Redesigning a minibinder for a DUF2141 protein

The target is a DUF2141 domain-containing protein from Sphingomonadales.

Target sequence: MAKRGYQWTALIVAAAFGTEAGHAATAELRLCLEGLRSTRGMVRLCLAREVAAFPDCKEGASVRREMPVGAGPEHCFTLTALQPGLYAISLFHDENANARLDKTMSIPREGFGFSRNPKIGFGPPRFDAARIDVKAGQNSETIKVRYLL

Starting binder sequence: NNYSAEELEALRQIAVRMIREIKEAGVDGQISLRMYMAGVVDKIREKAPGISNAEIARILEEAIAEVQ

Predicted complex (target, then binder):
């Protein structure tokens, strides 16, 4: 009858695990795009948490998001379930939705943009020039999309 | 703006030099490569105001082919 008392180890373990394997506070980012030349295709994002992941979304702590541009008059997306912290965001507008370079592949025909809208010289901006601090709760950022061709 | 054959050849040679430098630097990654190529486009437009996008694309295609 009291033998169940010797099996209470499972309840203690469950209680210990129930406390905070859970989420720390999370962030949302309302990201709005300006300068899109069409509503065709996809916007593809890299939210890099490390210098080495920016801008190409290589290995390391990064978040990828892909969404259709959408037909609305303002092109804003809510990115949810982000860990608070520093990010640098790169994006491109994949107008033909192929997830790759255009068919003229060596030629920069896609739209592109970066968080904080740094001046683009020769090559990608540095991580620090695009770095934003994403805080727990609500955040907003506007990225100006640029097309060269 | 129409540019003479000699002017277009000069632009092509500028593009060849810049693209060769990009290749020699060993740029790795598709976004990074695009950002360097965007710089070549910007240089062409600086040198040839009002040049058409179609002409820029031809210059780049020829320059890429010569470097590779």
């Amino acid at each position: 009858m009291a033998k169940r008392g010797y099996q209470w180890t499972a309840l203690i373990v469950a209680a210990a695990f129930g406390t905070e394997a859970g989420h720390a506070a999370t962030a949302e980012l309302r990201l709005c795009l300006e300068g899109l030349r069409s509503t065709r295709g996809m916007v593809r994002l890299c939210l890099a948490r490390e210098v080495a992941a920016f801008p190409d979304c290589k290995e390391g702590a990064s978040v990828r998001r892909e969404m259709p541009v959408g037909a609305g008059p303002e092109h804003c997306f809510t990115l949810t379930a982000l860990q608070p912290g520093l990010y640098a965001i790169s994006l491109f507008h994949d107008e033909n939705a192929n997830a790759r370079l255009d068919k003229t592949m060596s030629i920069p025909r896609e739209g592109f943009g970066f968080s904080r809208n740094p001046k683009i010289g020769f090559g990608p901006p540095r991580f620090d020039a695009a770095r934003i601090d994403v805080k727990a709760g609500q955040n907003s950022e506007t990225i100006k999309v640029r097309y060269l061709l | 703006n129409n540019y003479s054959a000699e002017e277009l050849e000069a632009l092509r040679q500028i593009a060849v030099r810049m693209i060769r430098e990009i290749k020699e630097a060993g740029v790795d990654g598709q976004i990074s490569l695009r950002m360097y190529m965007a710089g070549v486009v910007d240089k062409i437009r600086e040198k040839a105001p009002g040049i058409s996008n179609a002409e820029i694309a031809r210059i780049l295609e020829e320059a890429i082919a010569e470097v590779q």

Every structure and binding change described here is a computer prediction, not a measurement.

Round 1. When you put Q30V+M35A into the binder, predicted affinity rises sharply. Both replacements sit in helix 2. Val30 keeps glutamine's backbone hydrogen bond to target Asp56 and adds nonpolar contact with Phe92 and Leu101. Ala35 gives up methionine's reach to target Phe112 and Phe114 but stays against Gly123 and Pro124, while binder Ile31 gains target Ser90 and Leu91. The helix may seat better with less bulk, though either replacement could be responsible. This becomes the best design so far.

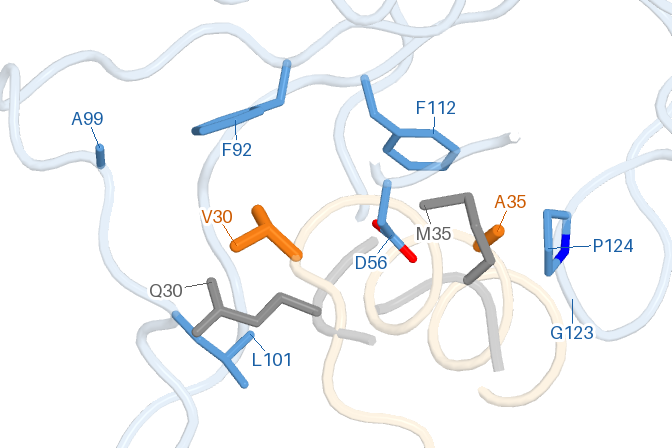
M35A and Q30V near target Phe92, Leu101, Gly123 and Pro124, with old side chains gray, new ones orange and target residues blue. In every panel, a dashed line is a polar contact in that particular model; the text goes by what most predictions agree on, which may be fewer bonds.

Round 2. The V30T+I31V variant's predicted grip is no tighter or looser than before. The more polar Thr30 loses target Leu101, and the shorter Val31 loses Ser90 and Leu91. Both still touch target Phe92, so the outer contacts look dispensable. The best design so far stands.

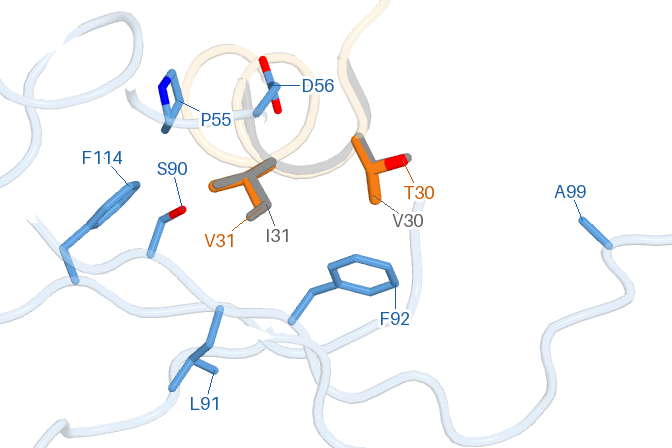
I31V and V30T beside target Asp56, Ser90, Leu91 and Phe92.

Round 3. With I22W+A35M, the binder is expected to bind much less tightly. In helix 1, Trp22 loses isoleucine's contact with target Phe122 and finds no steady substitute. Met35 reaches target Phe112, Phe114 and Ile120, but its backbone hydrogen bond to Gly123 goes, as does binder Ile31's contact with target Ser90 and Leu91. Either bulky side chain may disturb the fit, and neither is kept.

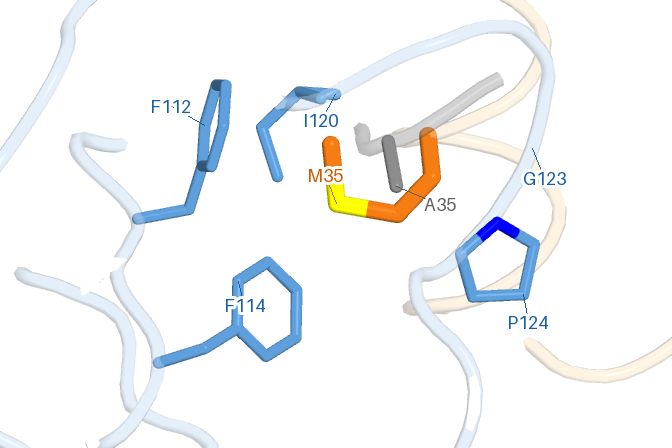
A35M among target Phe112, Phe114, Ile120 and Gly123.

Round 4. Our model suggests that I22L+L60V hinders recognition of the target. Leu22 still meets target Phe122, and Val60, in helix 3, still meets Ile107. Elsewhere, binder Val30 loses target Leu101, while Ala38 and Val41 gain target Leu148. These shifts don't explain the decline, and the pair is dropped.

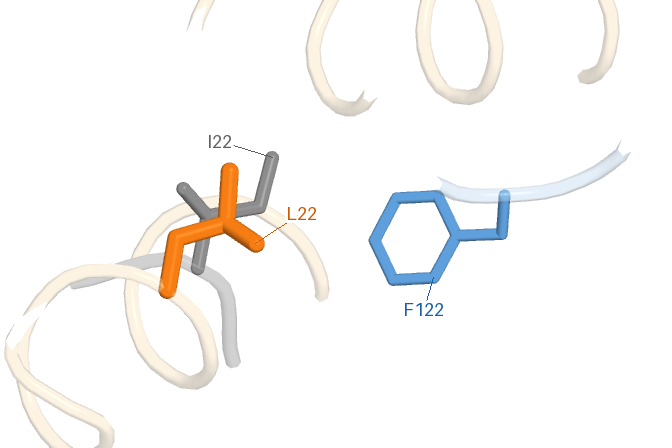
I22L next to target Phe122.

Round 5. Put L33Y+R34I into the binder, and predicted affinity rises. Leu33 has no steady target contact, whereas tyrosine lies against Leu101, Met105 and Pro108 and hydrogen-bonds to the Ser106 backbone. Ile34 gives up arginine's salt bridge to target Glu110 but keeps Pro108 and Phe112. Binder Ala38 and Val41 also gain target Leu148. Covering this largely nonpolar surface plausibly outweighs the lost charge pair. Both replacements join the best design so far.

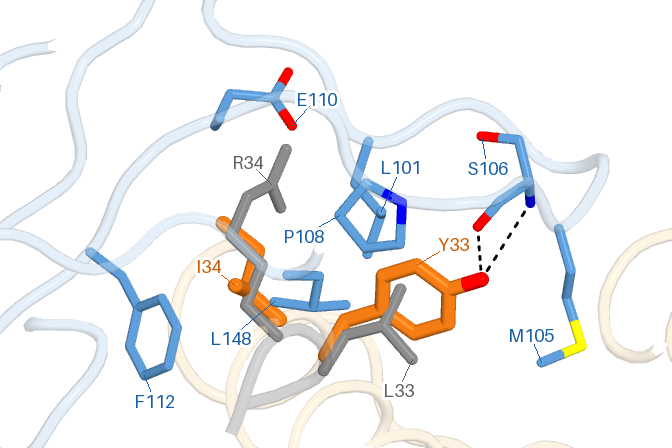
R34I and L33Y with target Met105, Ser106, Pro108, Glu110 and Phe112.

Round 6. The modelled grip of A35N+L60F is looser than that of the best design so far. Asn35 brings a polar amide against target Phe112 and Phe114 and loses the backbone bond to Gly123. Phe60 spreads from target Ile107 onto Ser106 and Pro108, while binder Ile19, Ile22 and Tyr33 lose target Met105. Crowding at either site could be the cause, and both are discarded.

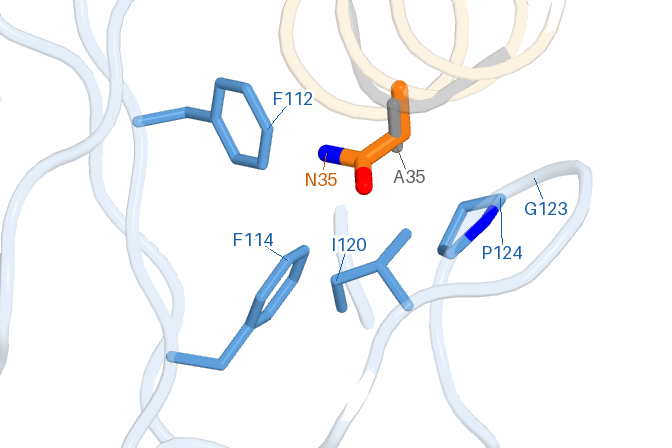
A35N near target Phe112, Phe114 and Gly123.

Round 7. With A35R+R45M, the binder is expected to bind less tightly. Arg35 reaches target Phe114 and Pro125 and hydrogen-bonds to the Gly123 and Pro124 backbone, but alanine's backbone-to-backbone bond is gone. Met45 removes a positive charge near target Arg146, yet forfeits a hydrogen bond to the Leu148 backbone. That loss, or the bulk at 35, may outweigh the gains. Neither carries forward.

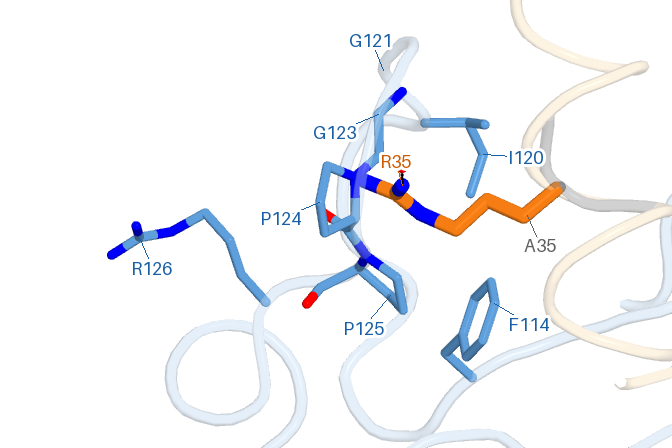
A35R beside target Phe114, Gly123, Pro124 and Pro125.

Round 8. Our model suggests that V30R+M37F leaves recognition about the same. Arg30 retains valine's partners, target Phe92 and Leu101, and adds a salt bridge to Glu110 and a hydrogen bond to the Arg100 backbone. Phe37 adds target Met105 to its Pro108 contact. The cost of pulling arginine out of water may offset the new bonds. The pair is not adopted.

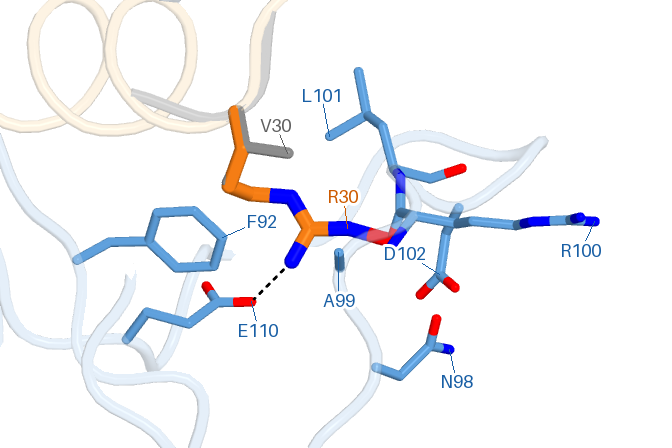
V30R with target Phe92, Arg100, Leu101 and Glu110.

Round 9. When I31Y+S32Y goes into the binder, computed affinity falls. Tyr31 extends to target Cys46 and the Arg44 backbone but loses Phe114. Tyr32 trades serine's side-chain hydrogen bond to target Asp56 for contact with Pro55 and Pro124. Two adjacent rings may be too bulky here, so Ile31 and Ser32 stay.

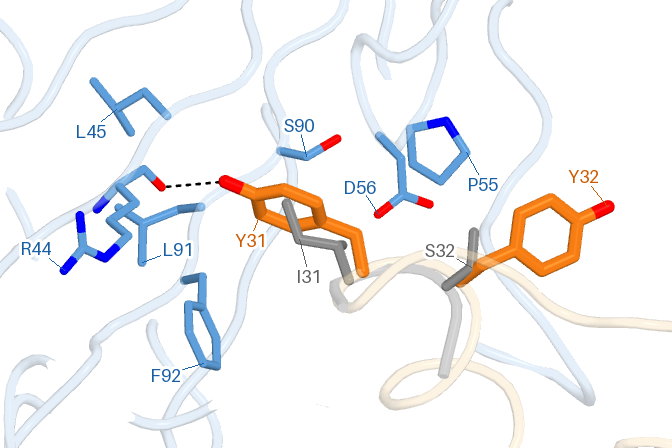
I31Y and S32Y near target Arg44, Pro55, Asp56 and Phe92.

Round 10. The E21Q+Y36W variant's predicted grip is essentially unchanged. Gln21 rests against target Phe122, which glutamate only grazes, and Trp36 covers the same Phe122, Gly123 and Pro124 as tyrosine. Binder Ala35 loses its backbone bond to target Gly123, so that bond alone seems not to be decisive. Neither replacement is kept.

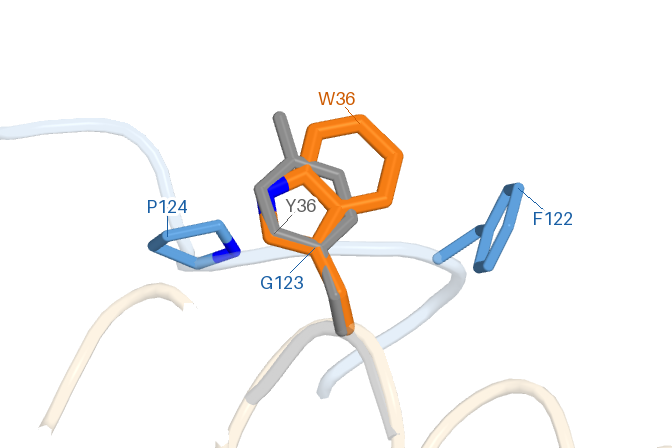
Y36W against target Phe122, Gly123 and Pro124.

Round 11. With E61D+Q68K, the binder is expected to bind about as tightly. Asp61, like glutamate, only brushes target Ile107. At the binder's tail, Lys68 repeats glutamine's contacts with target Thr104 and Met105, including the hydrogen bond to the Met105 backbone. The best design so far remains.

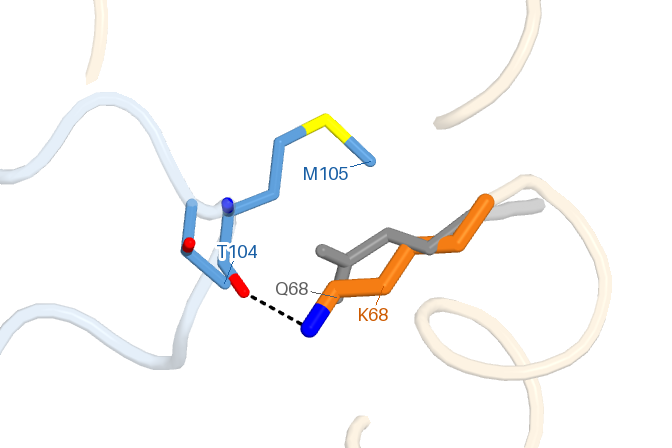
Q68K beside target Thr104 and Met105.

Round 12. Our model suggests that D28Q+A57K has little effect on recognition. In the loop before helix 2, Gln28 stays as marginal to target Lys58 and Leu101 as aspartate. The longer Lys57 reaches target Leu149, apparently too peripheral a contact to matter. Both are set aside.

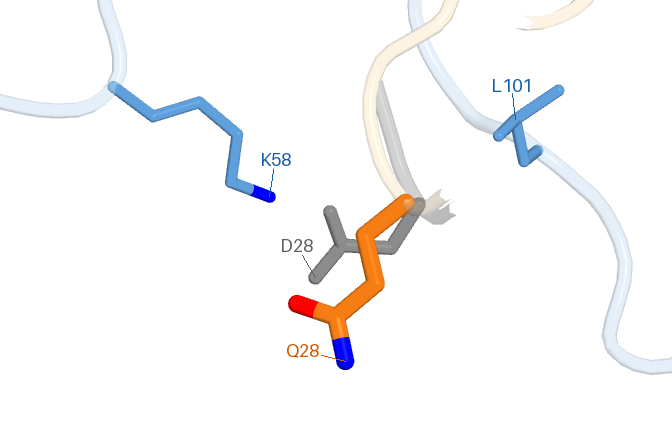
D28Q near target Lys58 and Leu101.

Round 13. When you put I31S+S32A into the binder, predicted affinity holds. Ser31 loses target Ser90, Leu91, Phe92 and Phe114, and Ala32 swaps a side-chain hydrogen bond to Asp56 for contact with Pro55 and Pro124. Both keep their backbone bonds to target Asp56, and binder Val30 regains its own. The backbone may therefore be the real anchor here. The pair goes no further.

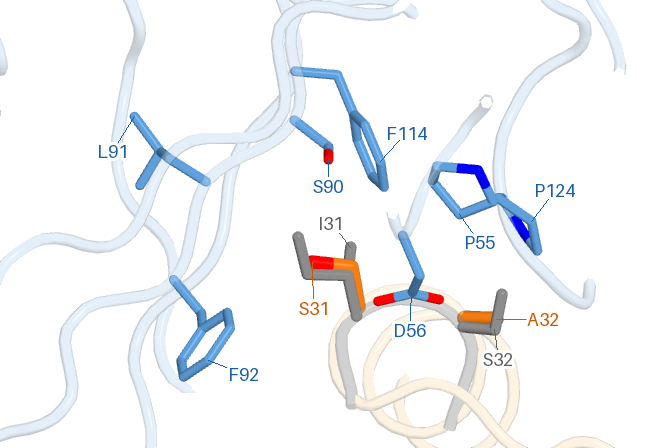
I31S and S32A with target Pro55, Asp56, Phe92 and Pro124.

Round 14. The modelled grip of D28N+M37F is neither tighter nor looser. Asn28 turns a glancing contact with target Lys58 into a closer one with a backbone hydrogen bond. Phe37 meets target Pro108 just as methionine does, again suggesting that either nonpolar shape serves. Neither is retained.

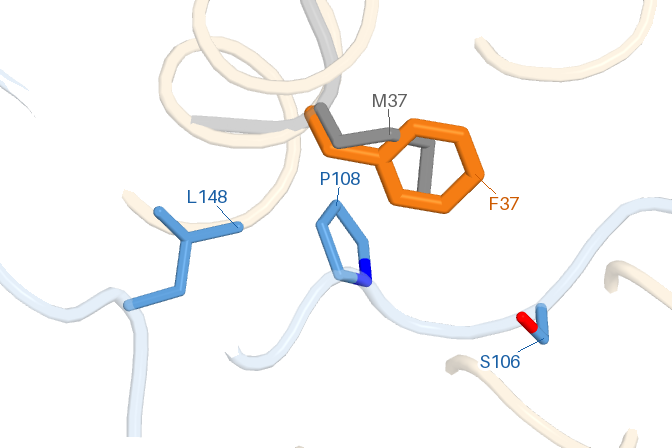
M37F near target Ser106, Pro108 and Leu148.

Round 15. With Y33R+L60M, the binder is expected to bind just as tightly. Arg33 keeps target Leu101 but loses Met105, Pro108 and the Ser106 hydrogen bond, while Met60 takes over leucine's contact with Ile107. The contacts don't explain this tolerance, which cautions against crediting tyrosine alone for round 5. The best design so far is unchanged.

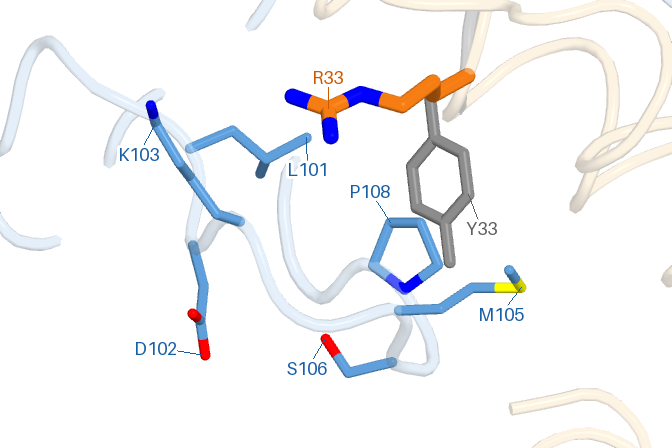
Y33R beside target Leu101, Met105, Ser106 and Pro108.

Round 16. Our model suggests that I19V+A35L hinders recognition. Val19 preserves isoleucine's contact with target Met105. Leu35 reaches target Phe112, Phe114 and Ile120 and loses the backbone bond to Gly123. Polar or nonpolar, larger residues at 35 keep accompanying declines, which points to size, although each comes with a second replacement. The pair is dropped.

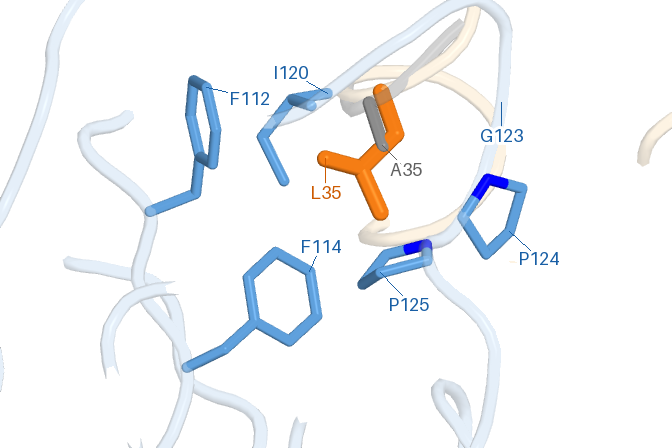
A35L among target Phe112, Phe114, Ile120 and Gly123.

Round 17. Introduce I22V+V30L, and computed affinity holds steady. Val22 keeps target Phe122 but loses Met105. Leu30 keeps target Phe92, exchanges Leu101 for Ala99 and restores the backbone bond to Asp56. The main aromatic partners remain covered, which may suffice. Neither replacement is adopted.

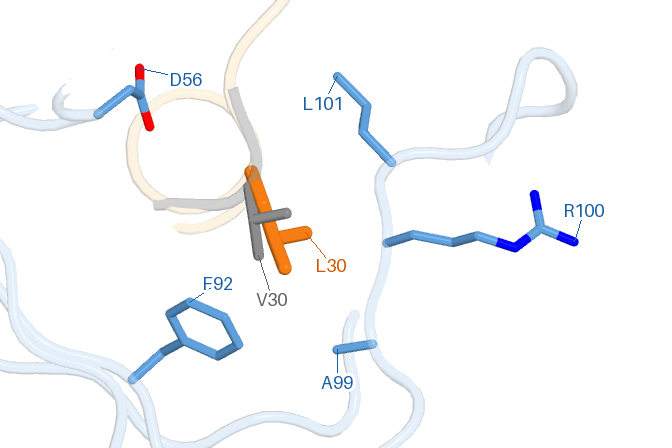
V30L with target Asp56, Phe92, Ala99 and Leu101.

Round 18. The Y33M+V40F variant's predicted grip is far looser than before. Met33 retains only target Met105. Phe40 presses against target Phe122, which valine scarcely reaches, and binder Ile22 loses both that residue and Met105. Since Arg33 is tolerated despite similar losses, a disruptive Phe40 is the likelier, though unproven, cause. Both are discarded.

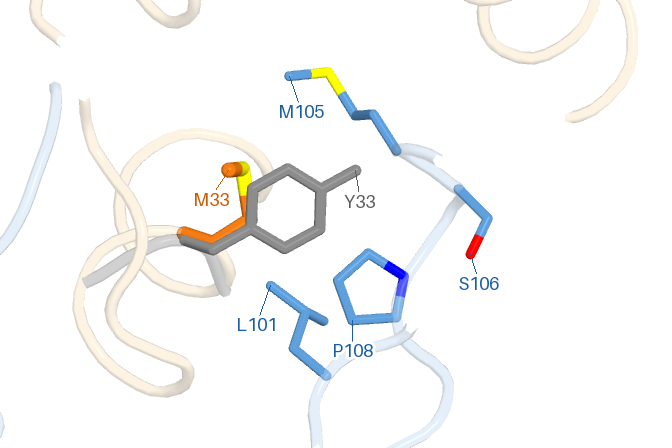
Y33M near target Leu101, Met105, Ser106 and Pro108.

Round 19. With S32G+Q68E, the binder is expected to bind about as tightly. Gly32 loses serine's side-chain bond to target Asp56 but keeps the backbone one. Glu68 matches glutamine's contacts with target Thr104 and Met105, so, as with lysine, charge seems unimportant here. The pair is not kept.

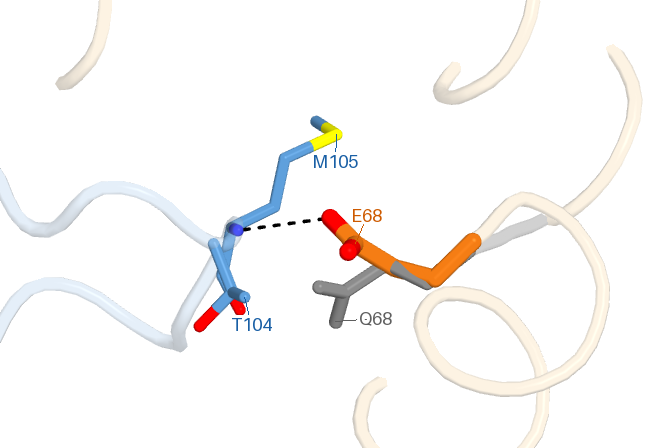
Q68E beside target Thr104 and Met105.

The best design overall comes from round 5. It carries Q30V+L33Y+R34I+M35A and is predicted to bind far better than the start, with a confidently modelled interface.

Final binder sequence: NNYSAEELEALRQIAVRMIREIKEAGVDGVISYIAYMAGVVDKIREKAPGISNAEIARILEEAIAEVQ

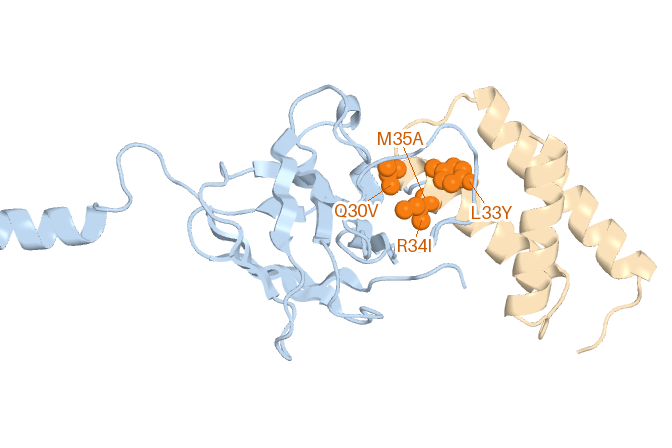
The final complex, with the target pale blue, the binder pale orange and side chains that differ from the start as orange spheres.

So what does this target want? The predictions favor a closely seated helix 2, with the backbone of binder positions 31 and 32 bonded to target Asp56 and a small alanine at 35 against target Gly123 and Pro124. They favor a side chain at 30 that reaches target Phe92, and Tyr33 together with nonpolar Ile34 over the target surface around Pro108 and Phe112, though 30 and 33 both accept arginine. Either aromatic tried at 36 covers target Phe122, and methionine or phenylalanine at 37 suits Pro108.

On the flanks, the predictions favor isoleucine or valine at binder position 22 against target Phe122, and leucine or methionine at 60 against Ile107. Binder Asp42 and Arg45 supply polar links to target Arg146 and the Leu148 backbone, while positions 28, 57, 61 and 68 tolerate the replacements tried. Avoid anything larger than alanine at 35, and be wary of large rings at 22, 40, 60, or 31 and 32 together, remembering that every replacement is tested in a pair. On this target, touching more residues is a poor guide to predicted affinity.